# Designing an antibody Fv against a Dabb family protein from Propionibacteriales

Target sequence: MTAPHQAQPPLQHIVLLKFPQALTATDDAEMRAMVAGWPDAIGSMDELHFGGDLTGERTRGYQYLMFTVFADADTLASYVAHPAHQEFVAWLDARGCERLAFDYYLDESTRFA

Starting Fv, numbered sequentially along each chain: VH: QVQLVESGGGVVQPGRSLRLSCAASGFTFSKYDMHWVRQAPGKGLEWVAIIWSDGSNKYYADSVKGRFTISRDNSKNTLHLQMNSLRAEDTAIYYCARDKNNDMGPGWATYFDVWGQGTTVTVSS VL: QSVLTQPPSVSEAPRQRVTISCSGSSSNGGVILVNWYQQFPGKAPKLLIYYNAIRASGVSDRFSGSKSGTSASLAISGLQSEDEAYYYCAAGILDENKVVFGGGTKLTVL

Folding the sequences together gives this model.
Amino acid sequence: MTAPHQAQPPLQHIVLLKFPQALTATDDAEMRAMVAGWPDAIGSMDELHFGGDLTGERTRGYQYLMFTVFADADTLASYVAHPAHQEFVAWLDARGCERLAFDYYLDESTRFA
Amino acid sequence: QVQLVESGGGVVQPGRSLRLSCAASGFTFSKYDMHWVRQAPGKGLEWVAIIWSDGSNKYYADSVKGRFTISRDNSKNTLHLQMNSLRAEDTAIYYCARDKNNDMGPGWATYFDVWGQGTTVTVSS
Amino acid sequence: QSVLTQPPSVSEAPRQRVTISCSGSSSNGGVILVNWYQQFPGKAPKLLIYYNAIRASGVSDRFSGSKSGTSASLAISGLQSEDEAYYYCAAGILDENKVVFGGGTKLTVL
Repeated sequence: MTAPHQAQPPLQHIVLLKFPQALTATDDAEMRAMVAGWPDAIGSMDELHFGGDLTGERTRGYQYLMFTVFADADTLASYVAHPAHQEFVAWLDARGCERLAFDYYLDESTRFA
Repeated sequence: QVQLVESGGGVVQPGRSLRLSCAASGFTFSKYDMHWVRQAPGKGLEWVAIIWSDGSNKYYADSVKGRFTISRDNSKNTLHLQMNSLRAEDTAIYYCARDKNNDMGPGWATYFDVWGQGTTVTVSS
Repeated sequence: QSVLTQPPSVSEAPRQRVTISCSGSSSNGGVILVNWYQQFPGKAPKLLIYYNAIRASGVSDRFSGSKSGTSASLAISGLQSEDEAYYYCAAGILDENKVVFGGGTKLTVL
């Protein structure tokens, strides 16, 4: 039995997606179906939300946001390396998708409610 | 066809300056953060500097801070390293390297998916 | 300052398996995602493994990576003479905008 290491706060990992053209309804449905399968296939996220912006008017061309929370850095690393996640990255690359990632710890300095 | 080609290396005396260049081709240069990494003869790899894709931010290893300046010209697809006050310990092969920064991973997760073949800098009396 | 420690050398017989360790100093939010590079003499480094375990395009499945806590490993199975090279681990440093390489490991196939 190894000694416990110092606990880390959960990690918030947010990614915005920007496609050069709005996705077709077929591509949108396919993308959502891939992400919907992640809880069963990957299973390491404490939270997973994925959605499109309501209007698209003030997003600077970003159309979708993926919201994830991980218990620690090792579970984030497992998620990033998972084949289902890599399949999604390849799907995005094929469509010229740009991404913007944003990360912070979920602790009392960032969680106000 | 993605390619990085370094140039500008040479033999110089301590205290002098050199300017290295790296020409990029086969990808949209302005979308990638870029790095310099060096390797002294018979030694391991040492990270030197990063410049963000738009040139807005630059960071340096402590060993070169204040002496080296990284820069880029996105209209010419070139990366540069201005090396001033050169010392013998700066003798190395200098590589330019592309940061893979559009892959759904954390923004702080850095790996180098494309490397140049390097240019050699020798600082000796 | 963060340090990644690798053995200076490892060796093993052909067709066997070898592991190369990469140990980071323990710090809160420090070294998380480890990458591995292969370098043949006189050549530029080549990305083998990124994000602890993902093989780069074109890399044989004989190469695998793993990480547990602050310790990462590169494993090479079915060793071939063509695997003789230097192997470097690396990681970005959280909160510092810096990258650190391990000291490198020379692999010899006996």

All structures and binding outcomes described here are computed predictions, not measurements.

## VH D103F, VL L33V and VL I54M

Under these mutations, the predicted affinity falls sharply, and the starting design remains the running best. Originally, VH D103 in CDR-H3 only grazes target H85, V89 and R99. VL L33 in CDR-L1 rests on target A77, and VL I54 in CDR-L2 rests on target A81 and Q86, all helix residues. The variant cannot be placed reliably, so its contacts are unknown and no single mutation can be blamed.

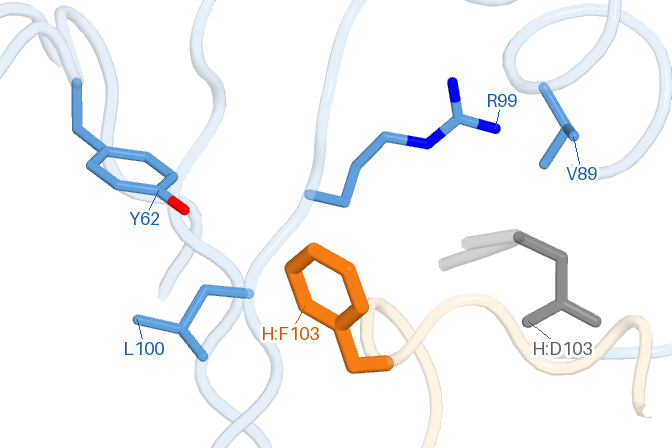
VH D103F, laid onto the earlier design's pose, near target V89, R99 and L100, with the old side chain gray, the new one orange and target residues blue. In every panel, a dashed line is a polar contact in that particular model; the text counts only contacts that most of the models share.

## VH N102G and VL L33Y

The binder bearing this pair is predicted to engage the target less tightly than the running best, which is retained. VH N102 in CDR-H3 hydrogen-bonds to target R99 through both backbone and side chain. Glycine removes that side chain, while tyrosine puts a large ring where VL L33 meets target A77. Either could hurt, but no dependable pose emerges to show how.

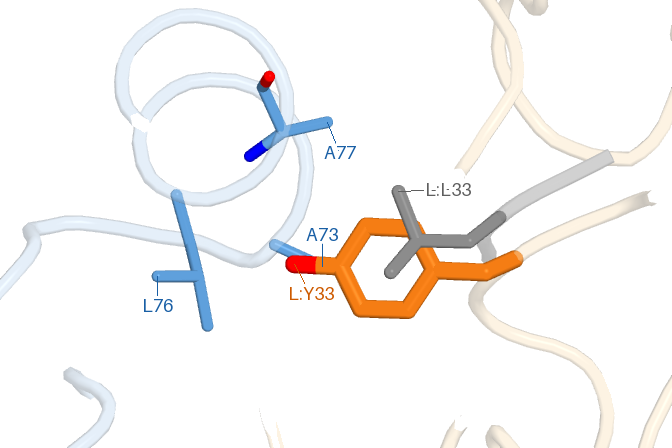
VL L33Y beside target A73, L76 and A77.

## VH D99A and VH D103G

This variant is a keeper: it is predicted to bind better and becomes the running best. VH position 99 makes no lasting target contact before or after, and VH G103 only brushes target R99 and A101.

The pose shifts, however. VH N102 gains packing against target V89 and VL I32 against target A77, while VH M104 leaves target M66, F88 and V89. Removing the two carboxylates may let CDR-H3 settle differently, though their contributions cannot be separated.

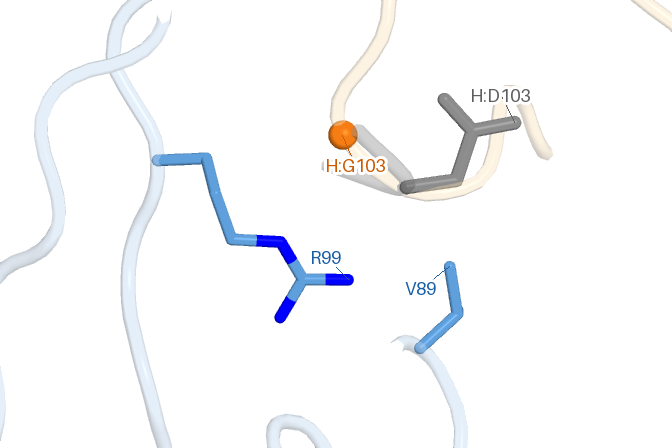
VH D103G with target V89 and R99.

## VH N102D

The N102D variant's engagement with the target likely intensifies, making it the running best. Like asparagine, aspartate packs against target V89 and keeps a backbone hydrogen bond to target R99. Nearby, VH M104 gains packing against target H13.

Aspartate adds a negative charge with little change in shape, which may suit the neighborhood of an arginine. No salt bridge appears, so this explanation is an inference.

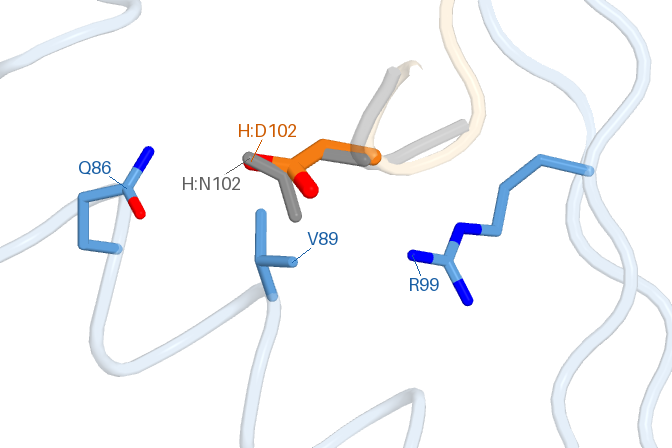
VH N102D among target Q86, V89 and R99.

## VL V31I, VL A53S and VL I93V

Carrying these mutations, the binder forms a stronger predicted interaction than the running best and takes its place. VL positions 31 in CDR-L1 and 93 in CDR-L3 have no steady target contact in either form. VL S53 in CDR-L2 just reaches target A81, which the alanine did not. Such faint contact does not explain the gain, and no mutation can be credited individually.

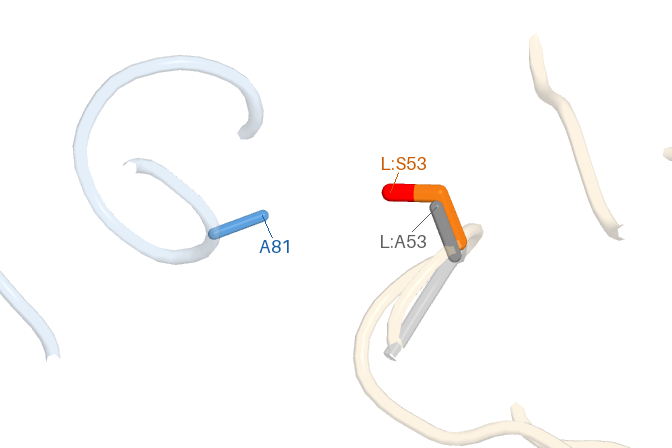
VL A53S next to target A81.

## VH G103P, VH G105R and VL L33F

Under this set, the predicted affinity drops steeply, and the mutations are discarded. In the running best, both CDR-H3 glycines lightly touch target A101, and VL L33 lies against target A77 and V80. Proline restricts the backbone, while arginine and phenylalanine need more room. Any of these could disturb a close fit, but the variant yields no reliable pose to inspect.

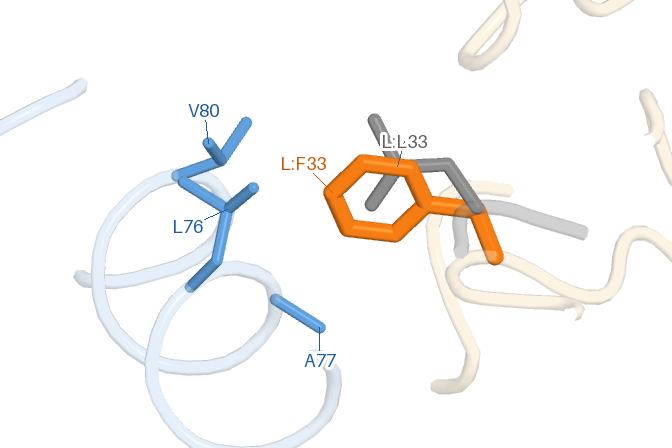
VL L33F alongside target L76, A77 and V80.

## VL G29I, VL G30F and VL L94H

The binder bearing these mutations is expected to engage the target far less tightly than the running best, so it is set aside. In CDR-L1, VL F30 makes new contact with Q8 in a target loop, while VL position 29 loses its light touch there. In CDR-L3, VL H94 still grazes target Y105 but no longer L11.

The pose moves, and VH M104 and W108 both leave target V80. VH M104 trades packing on target H13 for a backbone hydrogen bond to it, and contacts target V15 and M66. Replacing the glycines may reshape CDR-L1, and the added contact evidently does not compensate for the losses.

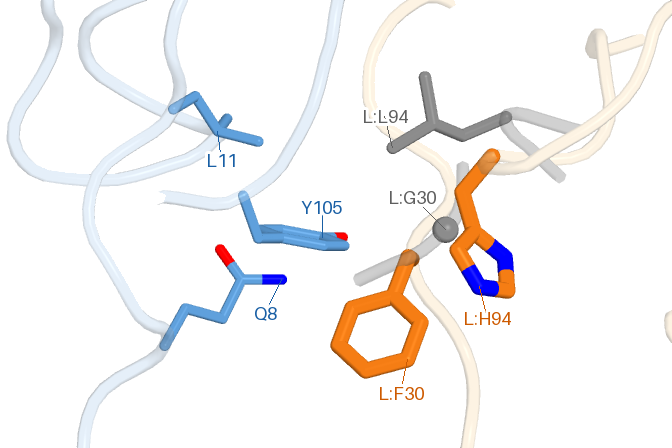
VL G30F and VL L94H with target Q8, L11 and Y105.

## VH W108M and VL L94M

This variant is one to drop, as it is predicted to bind worse. VH W108 in CDR-H3 packs against target L76, V80 and D103 and hydrogen-bonds to that aspartate, linking a helix to a strand. Methionine has neither the broad ring nor its NH donor, and makes no steady contact. VH M104 again leaves target V80 for V15 and M66.

VL M94 grazes target L11 and Y105 just as leucine does, so losing the tryptophan is the likelier cause.

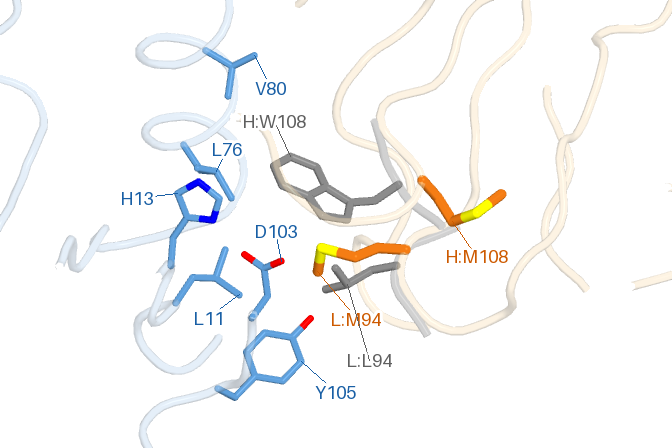
VH W108M and VL L94M with target L11, L76, V80, D103 and Y105.

## VH D102L, VL I32F and VL I54K

This variant's engagement with the target likely fades badly, leaving the running best unchanged. There, VH D102 hydrogen-bonds to target Q86 as well as R99, VL I32 covers target A73, L76 and A77, and VL I54 meets target A81 and Q86. The mutations respectively remove a polar group, add bulk and introduce charge. With no trustworthy pose, their effects remain unresolved.

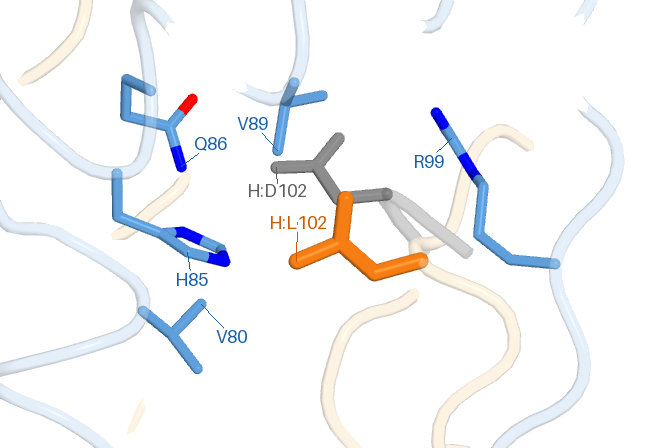
VH D102L near target Q86, V89 and R99.

## VL G29S and VL L33F

Carrying this pair, the binder forms a much weaker predicted interaction than the running best, which stays. VL S29 loses the glycine's slight contact with target Q8, while VL F33 keeps the leucine's partners, target A77 and V80.

The main losses are in the other chain: VH D102 gives up its hydrogen bonds to target Q86 and R99, and VH W108 leaves target V80. The larger ring may hold the Fv at a less favorable angle, although the serine could also contribute.

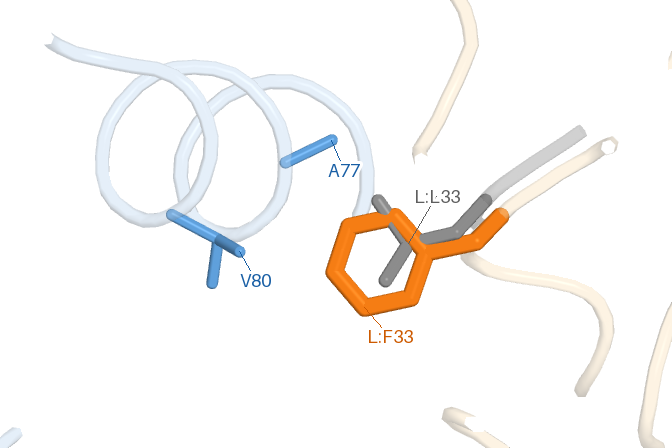
VL L33F against target A77 and V80.

## VH W108F and VL L33A

Under these mutations, the predicted affinity moves far downward, and neither is kept. VH F108 holds none of the tryptophan's contacts with target L76, V80 and D103, and VL A33 no longer reaches target A77 or V80. The pose shifts, with VH M104 also leaving target V80. Shrinking both side chains probably leaves this hydrophobic patch poorly covered, and phenylalanine cannot donate the hydrogen bond.

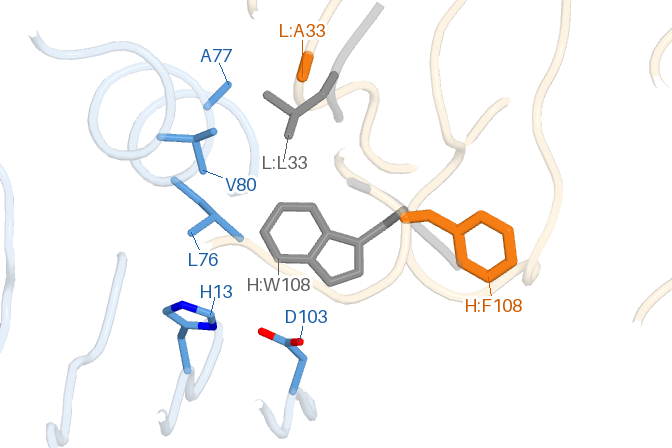
VH W108F and VL L33A with target L76, A77, V80 and D103.

## VL S53M

The binder bearing VL S53M is predicted to engage the target about as tightly as the running best, so serine stays. Methionine turns a glancing contact with target A81 into real packing. The position seems tolerant, and extra contact with this small side chain apparently offers little.

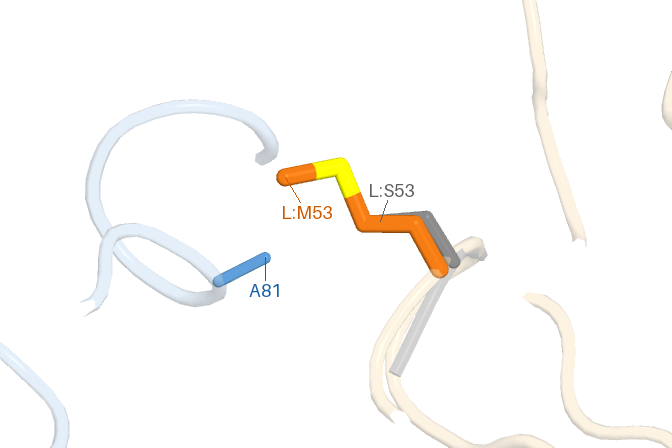
VL S53M beside target A81.

## VH G103D, VL L33M and VL I54F

This variant is dropped, with far worse predicted binding. The restored VH D103 packs against target R99, but VL M33 keeps only target A77, losing V80, and VL F54 keeps only target A81, losing Q86. In the shifted pose, VH M104 and W108 also leave target V80, with VH M104 moving onto target V15 and H85. Uncovering that valine again accompanies a decline, though the responsible mutation is unclear.

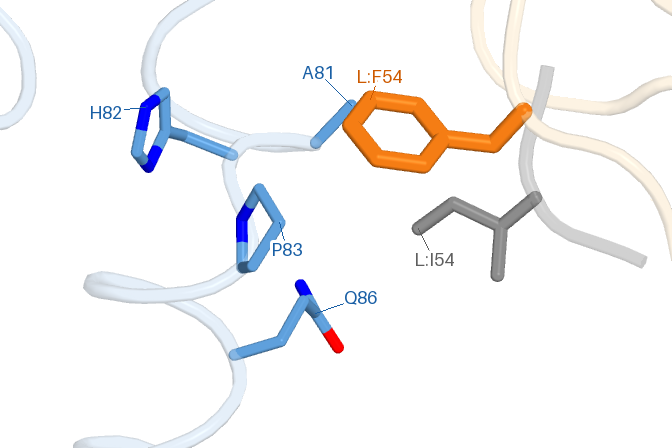
VL I54F near target A81, P83 and Q86.

## VL I32L

The I32L variant's engagement with the target likely weakens, so isoleucine stays. Isoleucine spans target A73, L76 and A77, whereas leucine holds only A73. The pose shifts, VH M104 picks up target H85, and framework residue VL G69 loses its backbone hydrogen bond to target D74. Since the two side chains are isomers, branching close to the backbone appears to matter for fitting this helix.

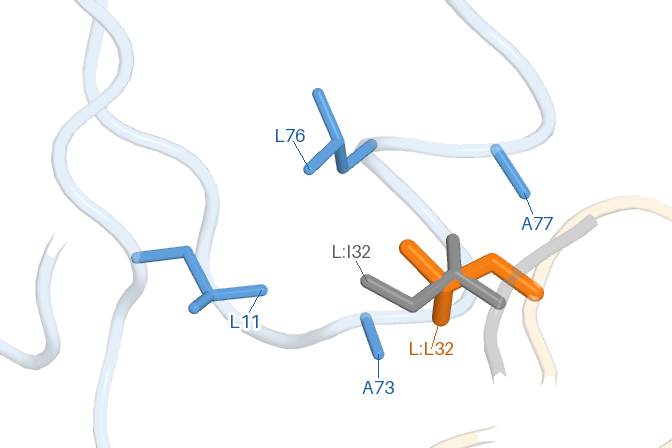
VL I32L with target A73, L76 and A77.

## The final design

The best design overall carries VH D99A, N102D and D103G with VL V31I, A53S and I93V. It is predicted to bind far better than the starting Fv, with moderate confidence in the modelled interface.

Final sequence: VH: QVQLVESGGGVVQPGRSLRLSCAASGFTFSKYDMHWVRQAPGKGLEWVAIIWSDGSNKYYADSVKGRFTISRDNSKNTLHLQMNSLRAEDTAIYYCARAKNDGMGPGWATYFDVWGQGTTVTVSS VL: QSVLTQPPSVSEAPRQRVTISCSGSSSNGGIILVNWYQQFPGKAPKLLIYYNSIRASGVSDRFSGSKSGTSASLAISGLQSEDEAYYYCAAGVLDENKVVFGGGTKLTVL

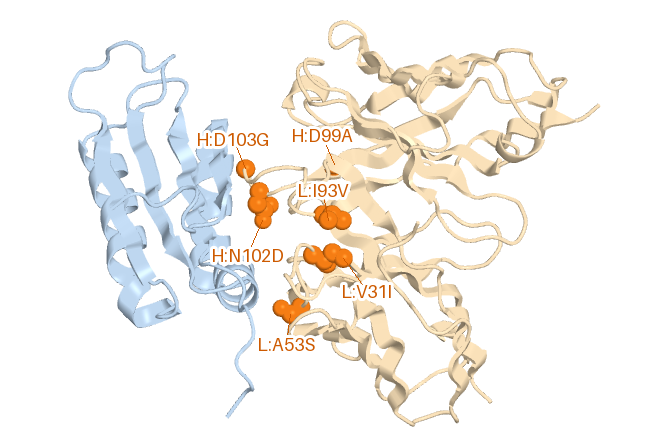
The final complex, with the target pale blue, the binder pale orange and side chains that differ from the start as orange spheres.

## What this target wants

The predictions favor close hydrophobic coverage of the target helix running from A73 to A81. Target V80 is central, contacted by VH M104 and W108 and VL L33 and Y51. Isoleucine suits VL 32, and tryptophan at VH 108 supplies both a broad surface and a hydrogen bond to target D103. Leucine at VL 33 and isoleucine at VL 54 are worth keeping: every variant replacing them fares worse, although each carries other mutations too.

Near target Q86 and R99, the predictions favor a short, acidic side chain at VH 102, with glycine beside it at VH 103. VL 53 accepts either serine or methionine. They disfavor variants that add bulk to the glycines of CDR-H3 or CDR-L1, put aromatic rings at VL 32, 33 or 54, or pull CDR-H3 away from target V80, even when new contacts form elsewhere.